Q: The target is a DUF882 domain-containing protein from Pseudomonadota, possibly just one domain of it: MASNTDRLSKHFTLREMTTTSSGLPNQPASPQVLDNLRSLCSQILEPVRAHYERPVIIHSGYRSPDVNKAVGGSSASQHVKGEAVDFHVSGHSVYDLAIWISNTLDYDQLILENFLPGIPTSGWVHCSFARNNRGQDLTKFKGSKMYHPGIILKPE

The starting design is a 65-residue minibinder: RIYSLGEKIDRAEAREVAEEIFGEENQNIIDDFLEIFDTWATNGKLIFFDLLDLAYVYKRMVGLQ

How does it sit on the target?

A: It uses its second and third helices. On helix 2, D32 and E35 form salt bridges with target R15, I36 touches target E16, and W40 lies against target F12, R49, R54, P55 and V56. On helix 3, D50 and D53 hydrogen-bond to target S90, L54 and V57 cover target I57, and M61 reaches target T19, I58 and H59. All structures and binding effects described here are computed predictions, not measurements.

Q: Taking the best design so far as the incumbent, how does the binder mutant W40V compare?

A: Predicted binding is essentially unchanged, so the incumbent stays. Of tryptophan's partners, valine keeps only target P55. Binder T39 picks up target T13, while binder D53 loses its packing against target S90. The large ring appears dispensable despite its broad contact.

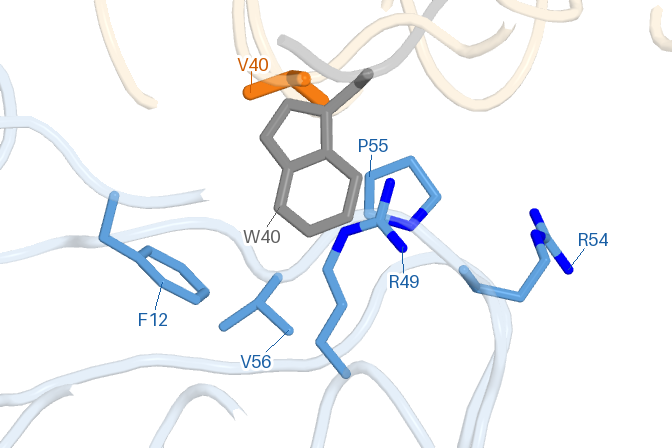
W40V, with the old side chain gray, the new one orange, and target F12, R49, R54, P55 and V56 blue. Throughout, dashed lines are the polar contacts of just the one model drawn; the text counts only contacts that most of the models share.

Q: What about T42D?

A: It is predicted to be harmless, but brings no gain and is not kept. Neither side chain at this loop position makes lasting contact with the target.

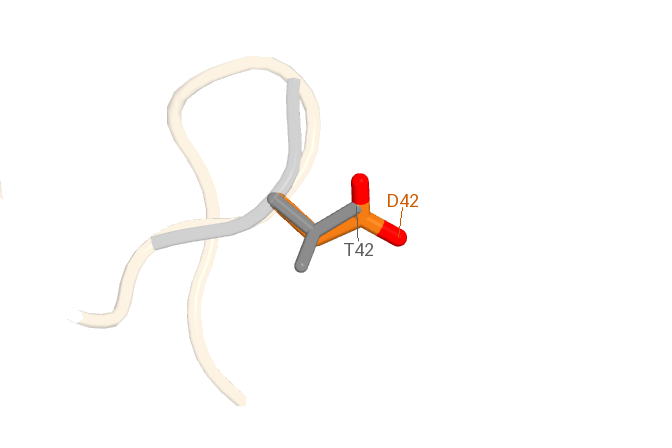
T42D, with no target residue near enough to draw.

Q: And G63S?

A: Predicted binding is weaker. The loop glycine only grazes target S21, whereas serine rests against it and hydrogen-bonds to its backbone. These added contacts do not explain the loss.

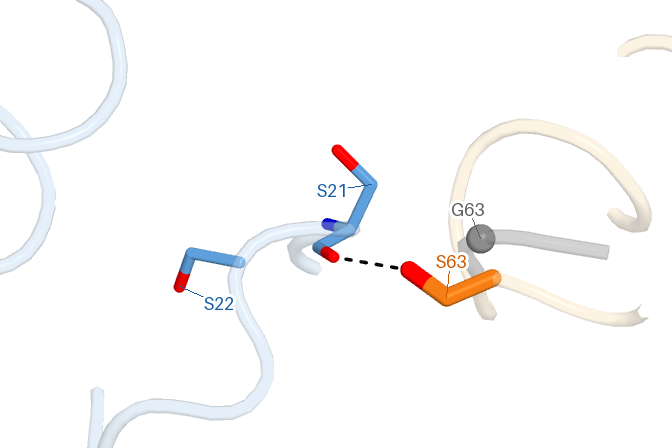
G63S beside target S21 and S22.

Q: What does G63L do there?

A: It too is predicted to be harmful. Leucine finds no steady partner on the target. Since polar and hydrophobic replacements both lose, the loop may need a backbone shape that glycine adopts more easily.

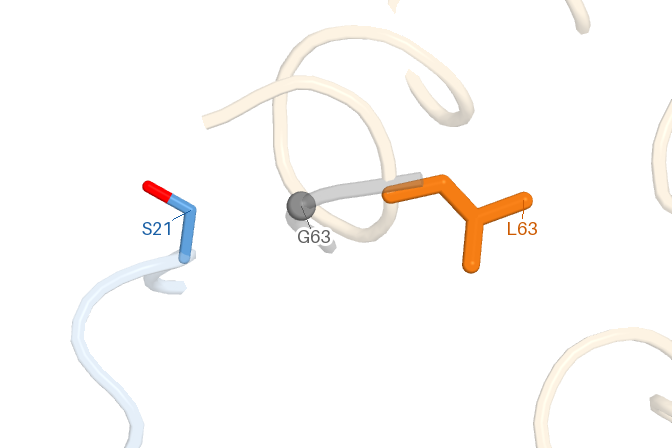
G63L near target S21.

Q: How does D50A fare?

A: It is predicted to be very damaging, and the mutant cannot be placed reliably on the target. Aspartate forms a salt bridge with target R54, touches P55 and hydrogen-bonds to S90. Alanine can supply neither polar interaction, suggesting that they anchor helix 3.

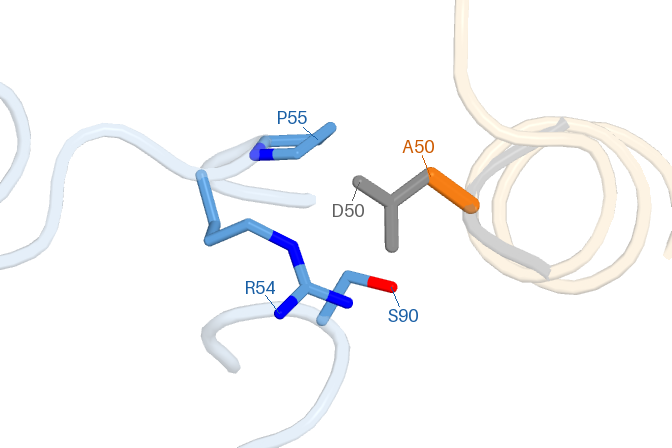
D50A laid onto the earlier design's pose, with target R54, P55 and S90.

Q: What happens with V62Q?

A: Predicted binding is greatly reduced. Valine, at the end of helix 3, brushes target T19, T20 and S21; glutamine brushes only the threonines. Binder F49 loses target G91, while the backbone of binder T39 gains a hydrogen bond to target R49. These shifts hardly account for so large a drop.

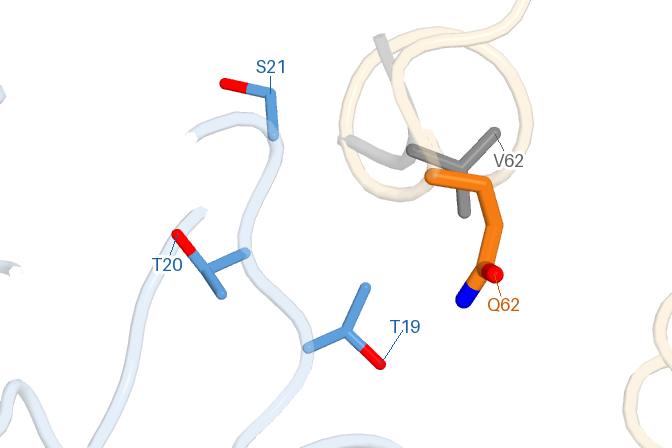
V62Q alongside target T19, T20 and S21.

Q: And F49R?

A: The modelled interface deteriorates. Phenylalanine on helix 3 rests against target G91, but arginine holds no contact, and binder D53 stops packing against target S90. A positive charge may also be unwelcome near target R54.

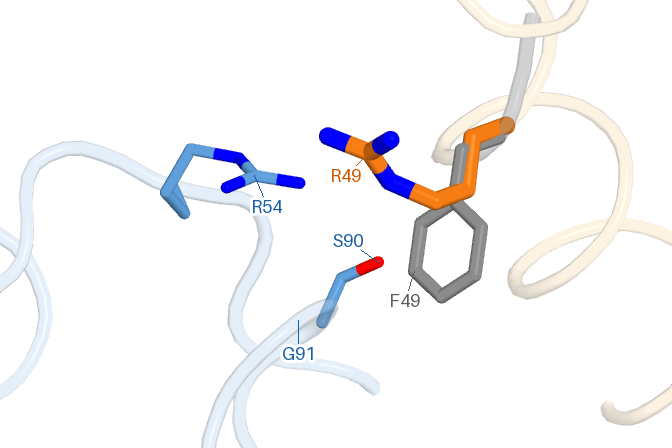
F49R with target R54, S90 and G91.

Q: What is the effect of Y58F?

A: Predicted binding is much weaker. Either ring on helix 3 only skims target T19, though binder D32 loses its packing against target R15. The contacts leave it unclear why removing the hydroxyl costs so much.

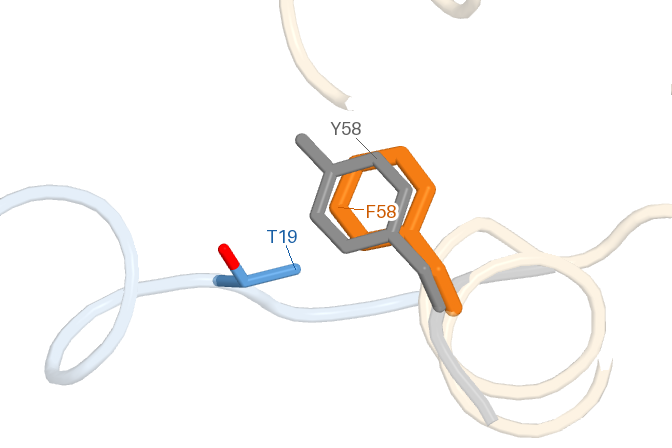
Y58F next to target T19.

Q: How about D32N?

A: It is predicted to be helpful, and this mutant becomes the incumbent. Asparagine still lies against target R15 but gives up the salt bridge, and binder T39 gains contact with target H11. With binder E35 already paired to that arginine, a second negative charge may be unnecessary.

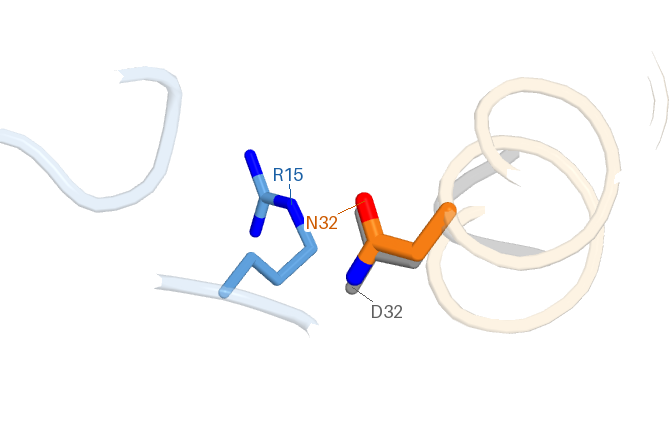
D32N beside target R15.

Q: With N32 in place, what does W40Y do?

A: The modelled interface deteriorates sharply. Tyrosine trades tryptophan's broad packing for hydrogen bonds to target E16 and the backbone of target V56. Binder T39 loses target H11, and binder M61 loses target I58. Satisfying a hydroxyl on a rigid ring may pull the binder out of position.

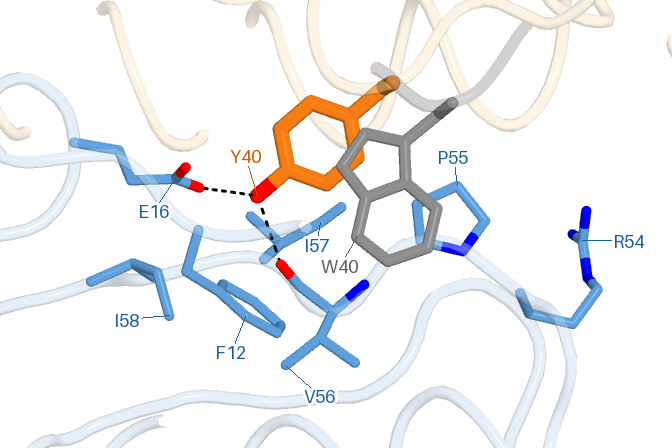
W40Y among target F12, E16 and R54 through I58.

Q: And M61F?

A: It is predicted to be severely harmful, leaving no dependable binding pose. Methionine fits against target T19, I58 and H59, while its backbone hydrogen-bonds to that of target S21. A stiff, wide ring probably cannot follow the flexible chain's path.

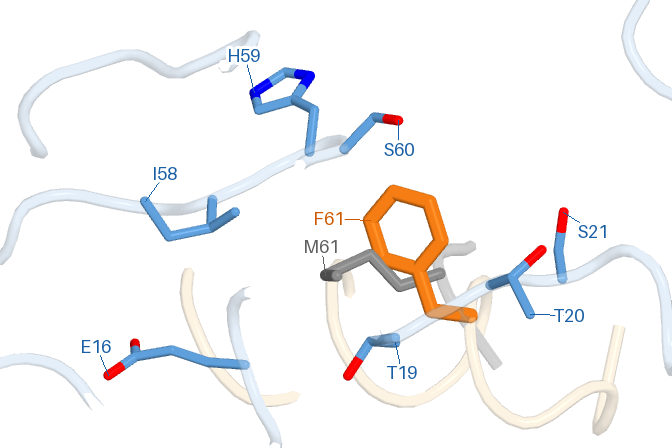
M61F with target residues including T19, S21, I58 and H59.

Q: What comes of V62H?

A: Predicted binding is far weaker. Histidine sits more fully against target T19 than valine does, but binder T39 loses target H11. Like glutamine, it may be too long or too polar for this spot.

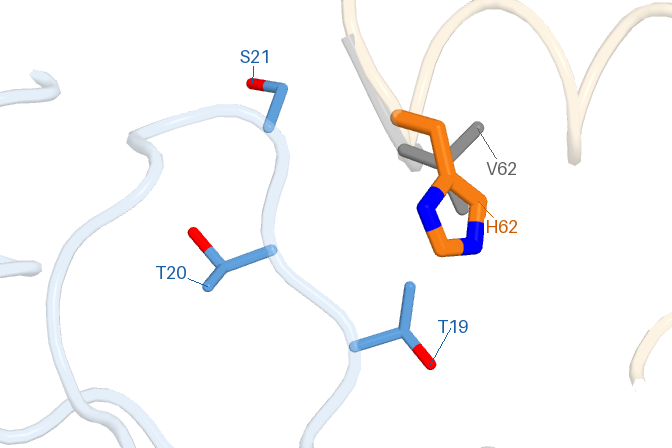
V62H near target T19, T20 and S21.

Q: How does M61R compare?

A: Predicted binding is stronger, so M61R joins D32N in the incumbent. Arginine keeps the packing against target T19 and I58 and the backbone bond to S21, though not the H59 contact, and adds hydrogen bonds to the backbones of target E16 and T19. Binder Y58 settles against target T19, binder T39 swaps target H11 for a backbone hydrogen bond to target R49, and binder W40 loses target F12. Unlike phenylalanine, arginine offers a flexible stem with a tip that donates hydrogen bonds, which likely suits the exposed carbonyls here.

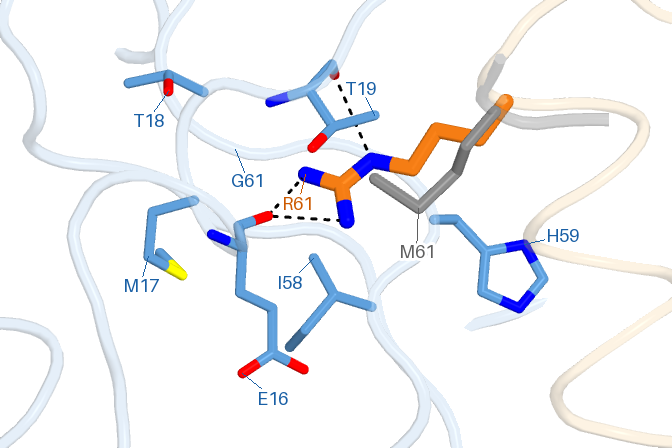
M61R amid target E16 through T19, I58, H59 and G61.

Q: What about L54F?

A: It is predicted to be highly damaging, with no trustworthy placement of the binder. Leucine lies against target I57 in the middle of the interface, where a larger ring may not fit.

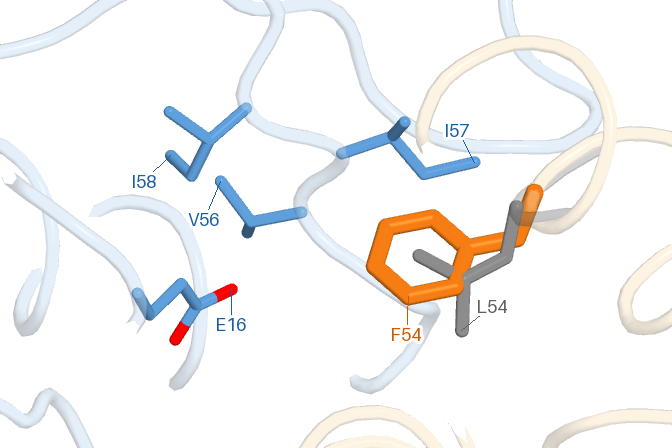
L54F laid onto the earlier design's pose, with target E16, V56, I57 and I58.

Q: And V62Q on the D32N+M61R background?

A: Predicted binding is again greatly reduced. Glutamine retains only a glancing contact with target S21. Binder R61 gains hydrogen bonds to target S21 and H59, while binder T39 loses its bond to target R49. The cause remains unclear, but the preference for valine holds in both backgrounds.

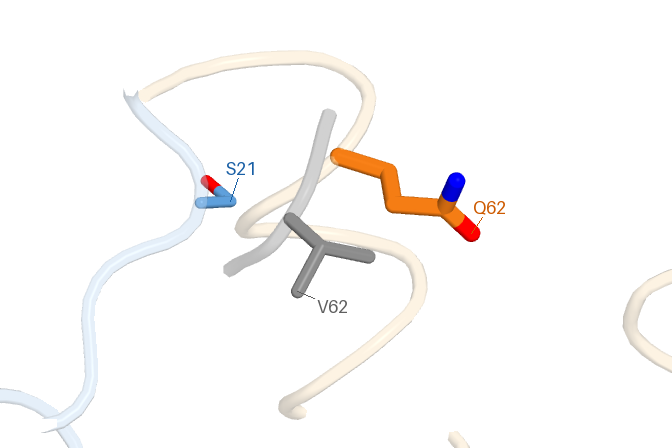
V62Q near target S21, with the old binder laid onto the new pose.

Q: What does I36T do?

A: It is predicted to be tolerated, without a gain, so I36 stays. Threonine replaces packing against target E16 with a hydrogen bond to it. Binder W40 gains target H11 and F12, and binder T39 trades its bond to target R49 for contact with H11. The exchanges seem to balance out.

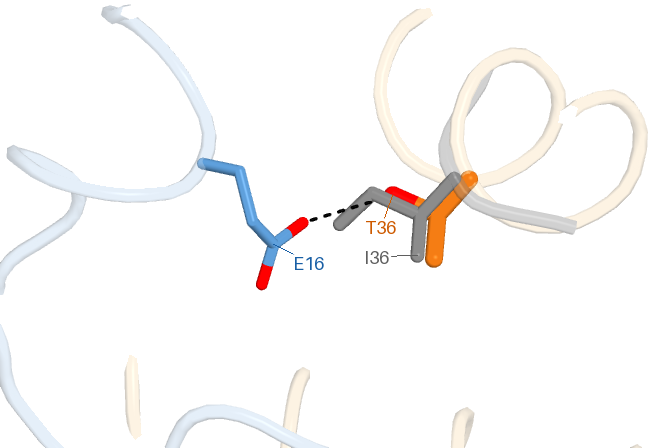
I36T beside target E16.

Q: And W40Q?

A: The modelled interface improves, and the replacement is kept. Glutamine retains only target P55 from tryptophan's packing, but hydrogen-bonds to the backbones of target H11 and V56, and to target R49 through both its side chain and backbone. Binder T39 leaves target R49 to touch H11 and bond to its backbone, and binder D50 gains packing against target S90. A flexible amide can probably reach polar groups that valine cannot bond to, without the constraints of tyrosine's ring.

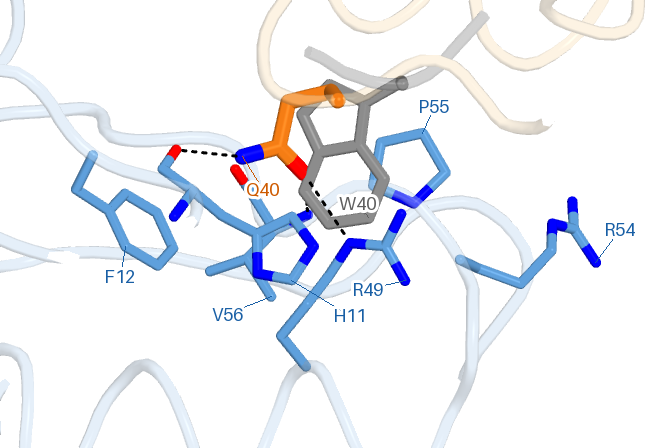
W40Q among target H11, F12, R49, R54, P55 and V56.

Q: Which design comes out best overall?

A: D32N+W40Q+M61R, with a confidently modelled interface and predicted binding far stronger than at the start: RIYSLGEKIDRAEAREVAEEIFGEENQNIIDNFLEIFDTQATNGKLIFFDLLDLAYVYKRRVGLQ

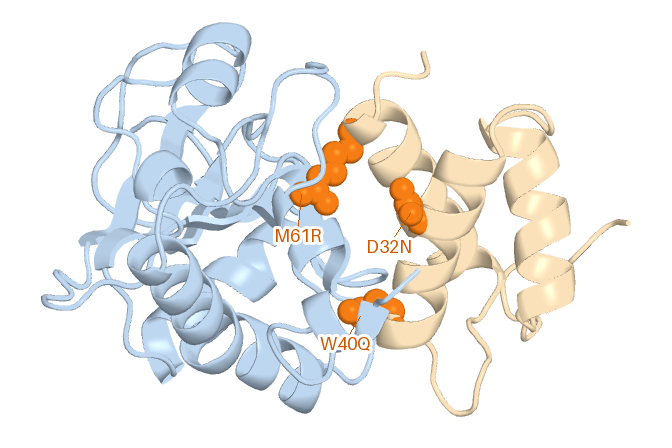
The final complex, with the target pale blue, the binder pale orange and side chains that differ from the start as orange spheres.

Q: So what does this target want from a binder?

A: The predictions favor a compact hydrophobic centre flanked by hydrogen bonds. Binder L54 and V57 cover target I57, while flexible polar side chains, glutamine at binder position 40 and arginine at 61, reach the target's backbone. Binder D50 supplies the acid for target R54 and S90, and neutral asparagine is preferred to aspartate at binder position 32. Binder E35 pairs with target R15, and binder D53 bonds to target H88 and S90, though no mutant tests these two or V57. Binder position 36 accepts isoleucine or threonine.

On the binder, the predictions argue against phenylalanine at 54 or 61, tyrosine at 40 and alanine at 50. They also favor keeping F49, Y58, V62 and G63, where every replacement tried weakens predicted binding even though these residues make little contact with the target.